Mutating a helical minibinder against a tRNA methyltransferase domain

Look first at a tryptophan, the only one in the target's whole chain, sitting on a helix at the edge of the site we are trying to cover. The target is a tRNA (guanine-N(1)-)-methyltransferase C-terminal domain-containing protein from unclassified Myxococcales. Every structure and binding effect I describe was computed, not measured, and any of them may be mistaken.

Target sequence: MSPTYLALVHHPVLDREGDDVTTSVTNLDVHDIARSSRTYGLRGYFVVNPIEAQHPVVQKIIDHWSTGAGVKRFPERTEAIALVQTSLSIEDAVAHIEQREGQAPRLVATSAKGGADRSSYAEERARLHSETRPTLLLFGTGHGLSPSVLEACEVILAPIEGSSEFNHLSVRAAVAITLDRLFGTSRSSDNPI

The binder is a 63-residue minibinder, and this was the first reference.

Starting binder sequence: QEYPPYTEEEDEENIRFMRELMYLLGEFLSPEVVREDARLYGVSPEVERRLLEIAEEIRRERQ

The two are predicted to dock like this:
């Protein structure tokens, strides 16, 4: 099983016009993605933002939920928030993973856009189960990861497709669906564990 | 399941924390962010209204 990490990328991502932008950190993304990451057994969740002023936002959220009013009220969020850390760049997150795991991770991107060089979730799931090299899953805020990020990835996952042509999932939903497809297990009354 | 209401001391802690976040967010601060955070943290409608007023004051100070 590949030691797997997640990066929520705030830069470089695309705006509506296809230009590179940086987006803001939000409480909702931090909490929801942390809970999804914890649920599926990820080893870490990086909030990637080159704007240094955004890092105290993340740190105050972590501190508030580690020691503040939320600890007693929502202990599950405290456990999830422990996975969160900040990074100035994807490269810094890669260096952190290499230091912790002893090997540089495979970069696996997600994209709402199709393309010729997309891998299926079934293929990537099988690889993750057999692989010991770490993996970093990249998710883009805004209108998605910039092409320069996609070009750096060893794998780009196929778009999440429903039964319609509407394909405008929030990043939090894309994370949850992706993690379930890669790491999820069937559950039934006959298999309660 | 609904969570129990915050105590008055917890409300003040949440307001202080969210006020500090509002200053750090800078140009990214908006009423939509405040409403989203209020819902996420489960604060009362009264506290949410107070947070929206604080956010508007901060935005005016920057103009």
């Amino acid at each position: 099983m590949s030691p797997t990490y997640l990066a929520l990328v705030h830069h470089p991502v695309l705006d509506r016009e296809g230009d590179d932008v940086t987006t803001s950190v939000t409480n909702l993304d931090v909490h929801d993605i942390a809970r999804s990451s914890r649920t599926y057994g990820l080893r870490g969740y990086f909030v990637v933002n080159p704007i240094e002023a955004q890092h105290p936002v993340v740190q105050k959220i972590i501190d508030h939920w580690s020691t503040g009013a939320g600890v007693k009220r929502f202990p599950e969020r405290t456990e999830a928030i422990a996975l969160v850390q900040t990074s100035l760049s994807i490269e810094d997150a890669v260096a952190h993973i290499e230091q912790r795991e002893g090997q540089a991770p495979r970069l696996v991107a997600t994209s709402a856009k199709g393309g010729a060089d997309r891998s299926s979730y079934a293929e990537e799931r099988a690889r993750l189960h057999s692989e010991t090299r770490p993996t970093l899953l990249l998710f883009g805020t805004g209108h998605g990861l910039s092409p320069s990020v996609l070009e750096a990835c060893e794998v780009i996952l196929a778009p999440i497709e429903g039964s319609s042509e509407f394909n405008h999932l929030s990043v939090r939903a894309a994370v949850a669906i992706t993690l379930d497809r890669l790491f999820g297990t069937s559950r039934s009354s006959d298999n309660p564990i | 399941q609904e969570y129990p209401p915050y105590t008055e001391e917890e409300d003040e802690e949440n307001i202080r924390f969210m006020r500090e976040l509002m200053y750090l967010l800078g140009e990214f601060l908006s009423p939509e962010v405040v409403r989203e955070d209020a819902r996420l943290y489960g604060v009362s409608p009264e506290v949410e209204r107070r947070l929206l007023e604080i956010a508007e004051e901060i935005r005016r100070e920057r103009q």

That tryptophan is the target's W65. Around it the target offers a nonpolar patch (L28, V57, I61), polar side chains (N27, H31, H64) and basic ones (K60, R73, R77). In the starting model, the binder's N-terminal loop lay on the target's R73 and F74. Binder helix 1 ran along K60, H64 and A69, the loop after it came near S24 and V57, and binder helix 2 covered N27, L28 and W65. We changed the binder, never the target, and compared each mutant with the best design so far.

The first mutant was E13P, in binder helix 1. Computed binding went down, so the starting design remained the reference. E13 had packed against the target's G68 and A69, and its side chain had hydrogen-bonded to the backbone of A69. Proline has no carboxylate to make that bond, and it tends to disrupt a helix, which probably explains the loss. The model could not place P13 on the target with any confidence.

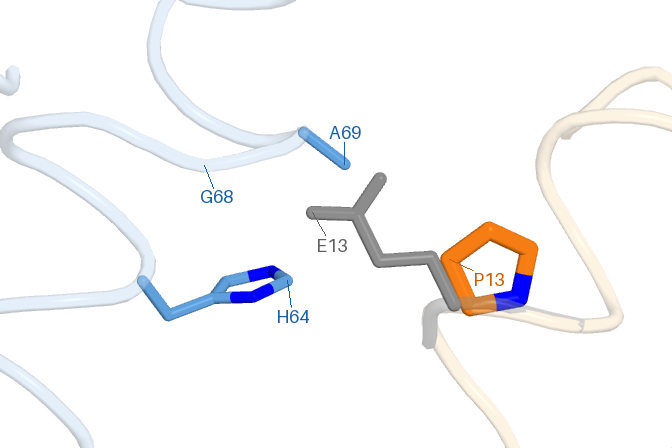
Close-up of E13P near target residues H64, G68 and A69, with the old side chain in gray, the new one in orange and the target's residues in blue. Dashes in these pictures mark polar contacts in a single prediction; the discussion ignores those that don't recur across predictions.

Next came L25N, in the loop just after binder helix 1. This mutant is expected to be a stronger binder, and it became the reference. L25 had packed on the target's V57, whereas N25 hydrogen-bonded to Q54. An amide facing another amide is a reasonable polar match, and that may be the source of the gain. Nearby, the binder's F28 moved its packing from S24 to V57, and E27 now packed on S24.

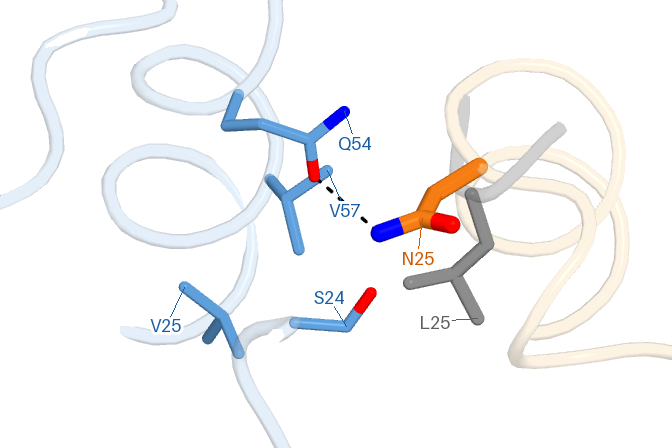
Close-up of L25N with target residues S24, V25, Q54 and V57.

The next mutant carried L21M/E27M/F28M, one mutation in helix 1 and two in the loop that follows. Predicted binding was reduced, and the L25N design stayed the reference. M21 kept L21's packing on the target's V57, K60 and I61. M27 still packed on S24 and added T26. M28, however, made only slight contact with V25, T26, N27 and V57, where F28 had packed firmly on V57. Losing the aromatic ring may have hurt, but the mutations came together, so none can be blamed alone.

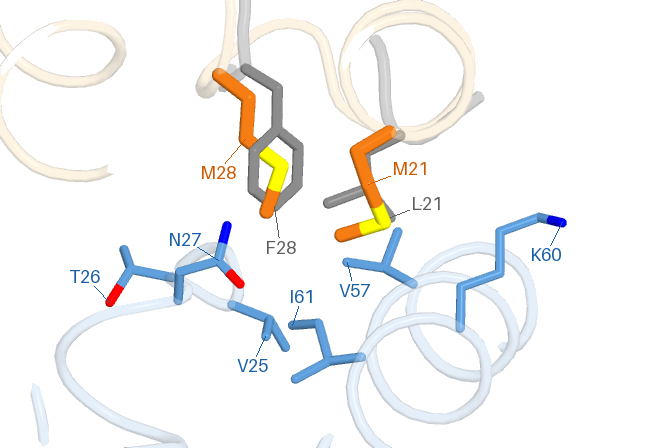
Close-up of L21M and F28M with target residues V25, T26, N27, V57, K60 and I61.

F28Y then tested the same loop position by itself. The mutation is predicted to destabilize the complex, and the reference did not change. Y28 kept the packing on the target's V57 and even gained a hydrogen bond to the backbone of V25. So the contacts alone do not explain the loss. One possible reason is that the added hydroxyl is polar, and burying it beside a nonpolar valine could cost more than the new bond returns.

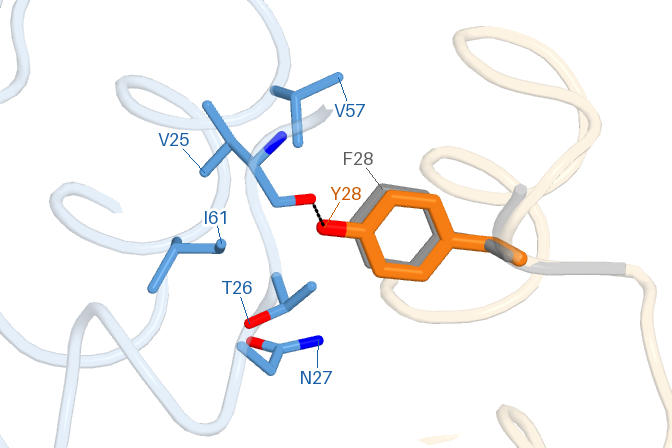
Close-up of F28Y with target residues V25, T26, N27, V57 and I61.

At the other end of the binder, in the N-terminal loop, we had Y3E. Predicted binding was unchanged, and the reference was kept. Both Y3 and E3 packed on the target's R73 and F74. Glutamate gives up the aromatic ring but brings a negative charge close to a positive arginine, and those effects may roughly cancel.

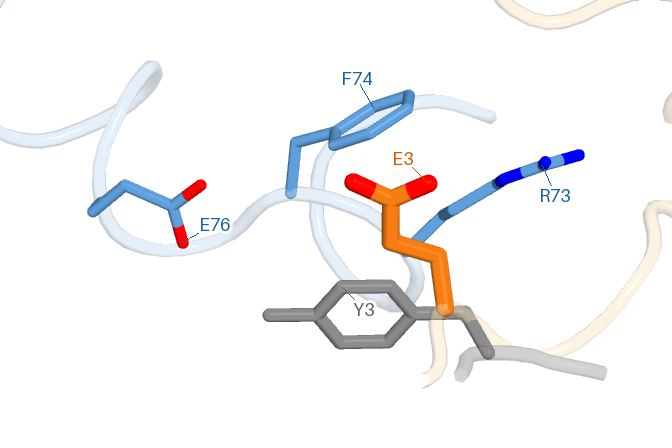
Close-up of Y3E with target residues R73, F74 and E76.

The following mutant was Y3W/E13A/E20M, with one mutation in the N-terminal loop and two in helix 1. It is expected to be a much weaker binder, so the L25N design was still the reference. W3 packed on the target's R73 and F74 and reached P75 as well. A13 had no steady contact, so E13's bond to the backbone of A69 was gone. M20 still packed on K60 but could not form E20's salt bridge with it. The lost acids are the likelier reason, though the mutations were not separated.

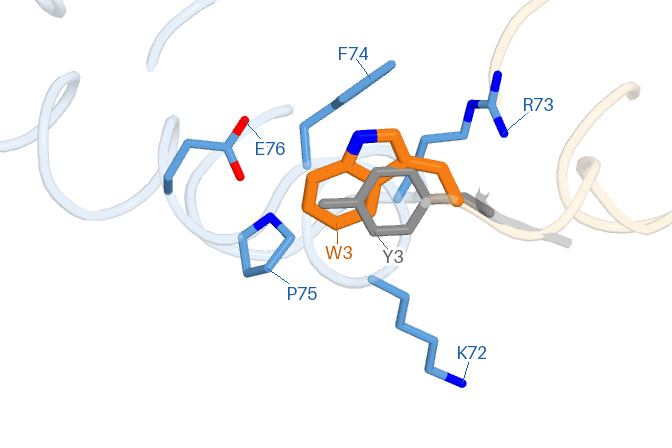
Close-up of Y3W with target residues K72, R73, F74, P75 and E76.

P5E/N14L/D37Y spread its mutations over the N-terminal loop, helix 1 and the start of binder helix 2. Computed binding went down sharply, and the reference held. The model gave no trustworthy placement for this mutant, so its new contacts cannot be read. In the reference, P5 had only grazed the target's R73, N14 had hydrogen-bonded to H64, and D37 had both packed on and hydrogen-bonded to N27. Leucine cannot make N14's bond, and tyrosine is far bulkier than aspartate. Either could matter.

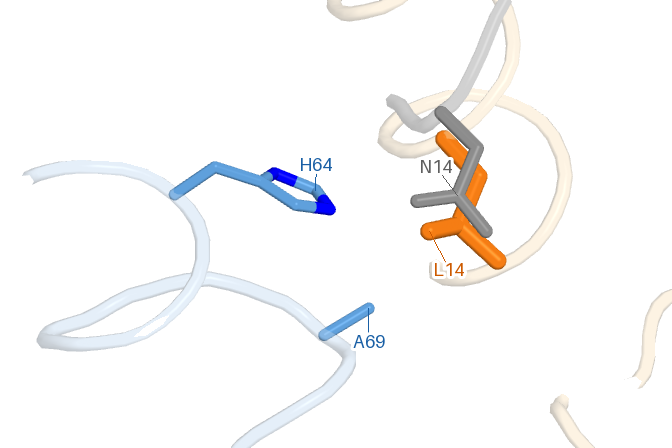
Close-up of N14L with target residues H64 and A69.

Y3W/L21D/D37S touched the N-terminal loop, helix 1 and helix 2. There was a large predicted loss, and again the reference stayed. This mutant could not be docked with confidence either. In the reference, L21 had packed on the target's V57, K60 and I61, and D37 had held N27. A charged side chain among V57 and I61 is a plausible problem, despite K60 nearby, but the blame is shared across the three mutations.

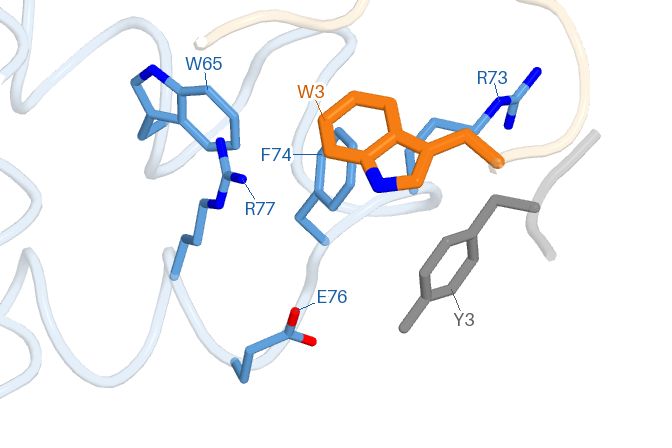
Close-up of Y3W, laid onto the earlier design's pose, with target residues W65, R73, F74, E76 and R77.

Then came Y3L/N25S/L51I: the N-terminal loop, the loop after helix 1, and binder helix 3. Predicted binding is improved, and this mutant became the reference. L3 packed on the target's R73 and F74 just as Y3 had. S25 kept the hydrogen bond to Q54 with a smaller side chain. Residue 51 had no steady target contact before or after. E27 and F28 both gained packing on T26, while E36 lost its packing on L28. The contacts do not show which mutation helped.

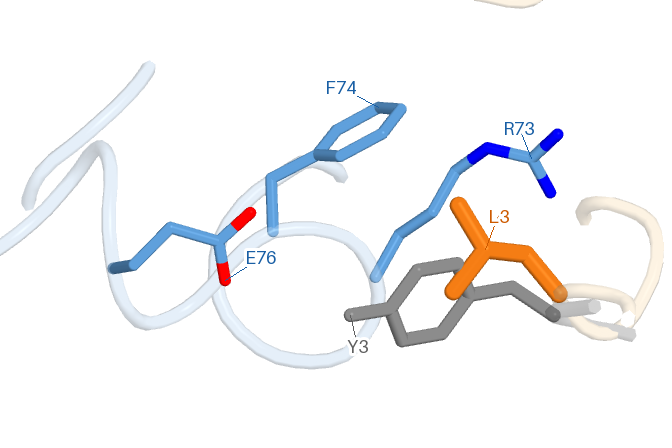
Close-up of Y3L with target residues R73, F74 and E76.

R16K/L40D/Y41I put one mutation in helix 1 and two neighboring ones in helix 2. The set is predicted to stabilize the complex, and it became the reference. Residue 16 had no steady target contact either way. L40 had packed on the target's N27, L28 and H31; D40 hydrogen-bonded to N27 and H31 and still packed on L28 and H31. The backbone hydrogen bond from residue 40 to R77 survived. Y41 had hydrogen-bonded to N27, H31 and W65, while I41 only brushed H64, W65 and F74. An acid suits those polar and basic neighbors, which may have outweighed the loss of the tyrosine's contacts.

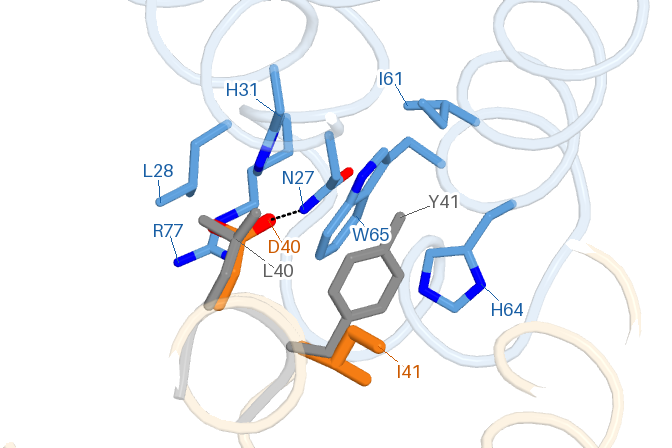
Close-up of L40D and Y41I with target residues N27, L28, H31, I61, H64, W65 and R77.

D37E, in helix 2, was a mutation on its own. It is expected to be a far weaker binder, so the reference stood. Yet E37 kept both the packing and the hydrogen bond to the target's N27, and D40 even formed a salt bridge with R77. Elsewhere, F28 lost its packing on N27, E27 lost T26, and D40 lost L28. The charge is the same, so the extra length of glutamate is the natural suspect, but the contacts do not account for so large a drop.

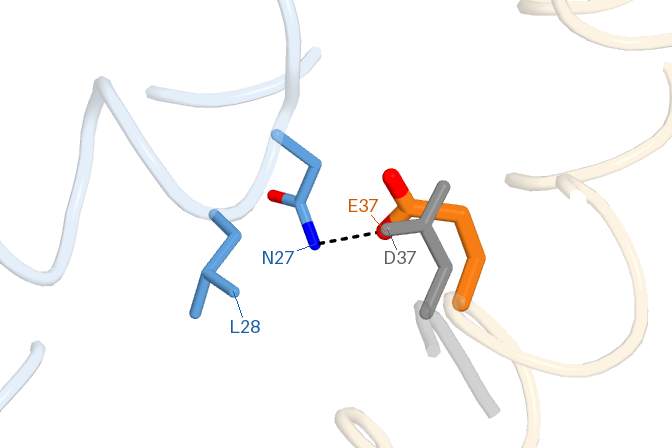
Close-up of D37E with target residues N27 and L28.

With E10K/N14Q/D37S, two mutations fell in helix 1 and one in helix 2. Computed binding went down by a wide margin, and the reference was unchanged. No reliable pose came out for the mutant. Before, E10 had packed on the target's A69, N14 had touched H64 and A69 lightly, and D37 had held N27. Serine is shorter than aspartate and uncharged, and lysine reverses a charge on a binder face that meets basic residues. Both are possible reasons, not separated here.

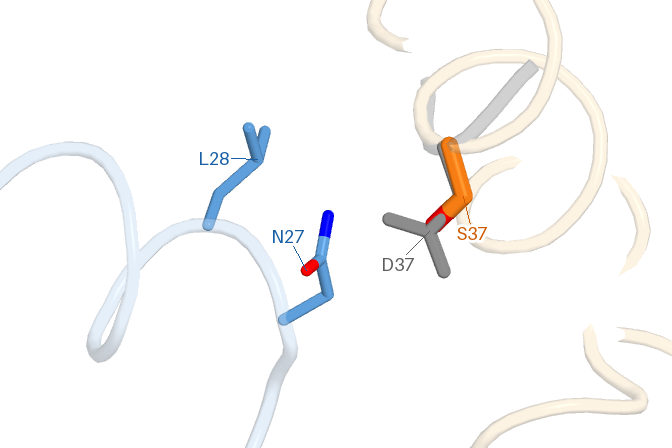
Close-up of D37S, laid onto the earlier design's pose, with target residues N27 and L28.

L3F/E27H/I41M combined the N-terminal loop, the loop after helix 1, and helix 2. The complex is predicted to be strongly destabilized, and the reference stayed put. F3 packed on the target's R73 and F74, as L3 had. H27 hydrogen-bonded to S24 but no longer packed on T26. M41 packed on W65 more firmly than I41. Against that, F28 lost V57 and D40 lost its bond to N27. Those losses may contribute, but nothing in the contacts clearly explains the size of the drop.

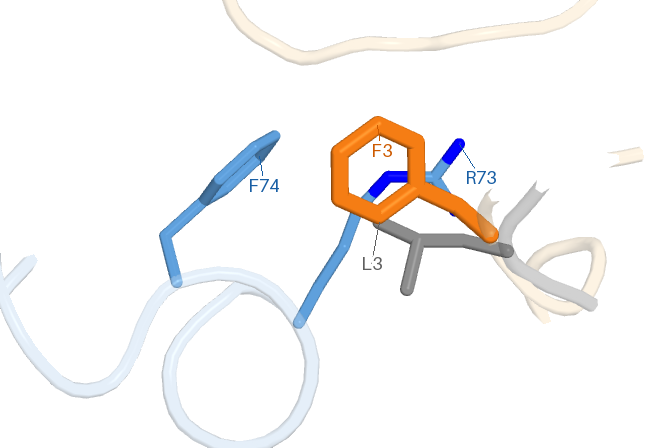
Close-up of L3F with target residues R73 and F74.

L3F/S25F/E27M returned to the same two loops. A large predicted loss followed, and the reference was retained. The model had no dependable pose to offer. In the reference, S25 sat lightly against the target's Q54 and V57, and E27 packed on S24 and T26. Phenylalanine is much larger than serine and cannot hydrogen-bond through its side chain, so it may crowd position 25, though its partners changed too.

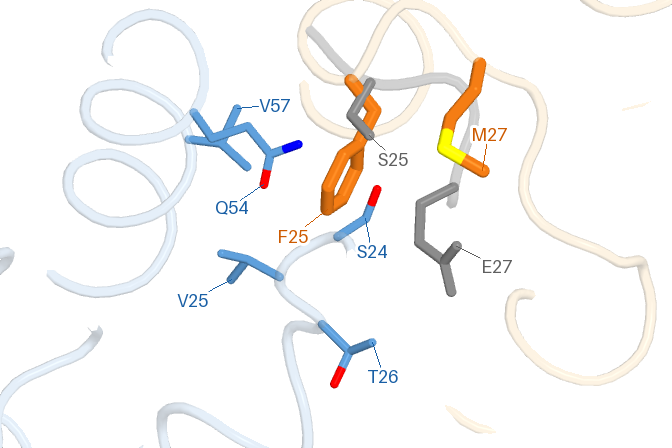
Close-up of S25F and E27M with target residues S24, V25, T26, Q54 and V57.

P4W/E10R/D37E changed the N-terminal loop, helix 1 and helix 2. This mutant is expected to be a much weaker binder, and the reference kept its place. It, too, lacked a credible pose. P4 had offered a backbone hydrogen bond to the target's R73, E10 had packed on A69, and D37 had held N27. D37E had already been costly alone in the same reference, so it probably contributes here. The shares of P4W and E10R remain unknown.

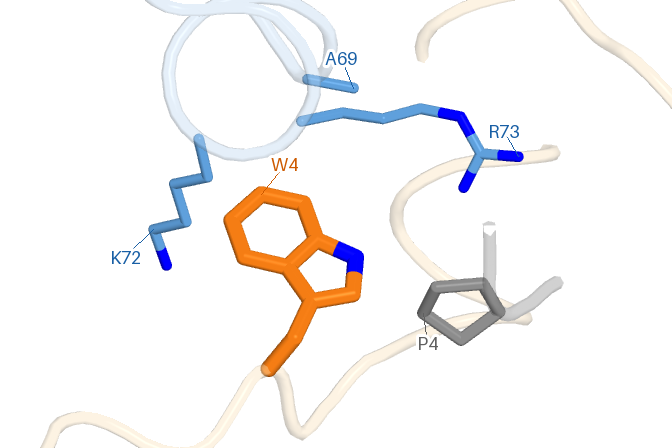
Close-up of P4W, laid onto the earlier design's pose, with target residues A69, K72 and R73.

The best design overall was therefore the R16K/L40D/Y41I mutant, which also carried Y3L, L51I and serine at position 25. It is predicted to bind far more strongly than the starting design.

Final binder sequence: QELPPYTEEEDEENIKFMRELMYLSGEFLSPEVVREDARDIGVSPEVERRILEIAEEIRRERQ

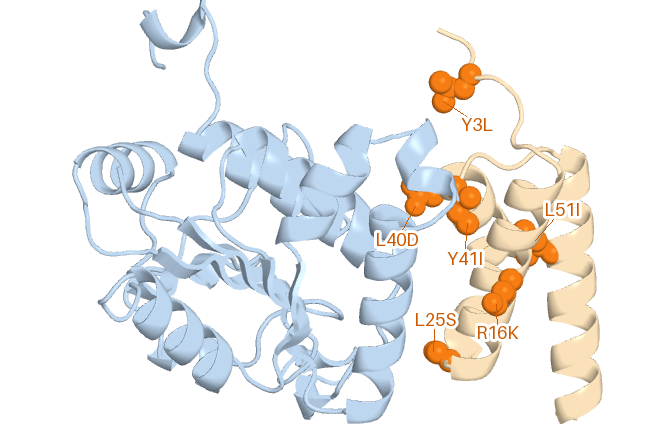
The whole final complex, with the target in pale blue, the binder in pale orange and the side chains that differ from the start as orange spheres.

So what does this target seem to want? The predictions favor acids on binder helix 1: E13 for the backbone of A69, and E20 for K60. E10 also looks worth keeping, though its replacements were only tested in company. Between the acids, L21 and L24 supply nonpolar packing around V57. F28 is best left as phenylalanine, since tyrosine alone was predicted to be worse and methionine did poorly within a set.

Position 25 favors something small and polar near Q54. Asparagine helped by itself, and serine was carried forward in a set. On helix 2, D37 is the position to protect: even glutamate alone brought a large predicted loss. Aspartate at 40 suits N27, H31 and R77, although its benefit was never separated from that of its partners.

Position 3 is more forgiving. Tyrosine and glutamate came out level, and leucine sits in the best design. Tryptophan and phenylalanine appeared there only in sets that did badly, so their own effect is open. What the predictions advise against most clearly is proline at 13 and any change to D37. Keeping a contact was also no guarantee: several mutants held their old contacts and were still predicted to bind less well.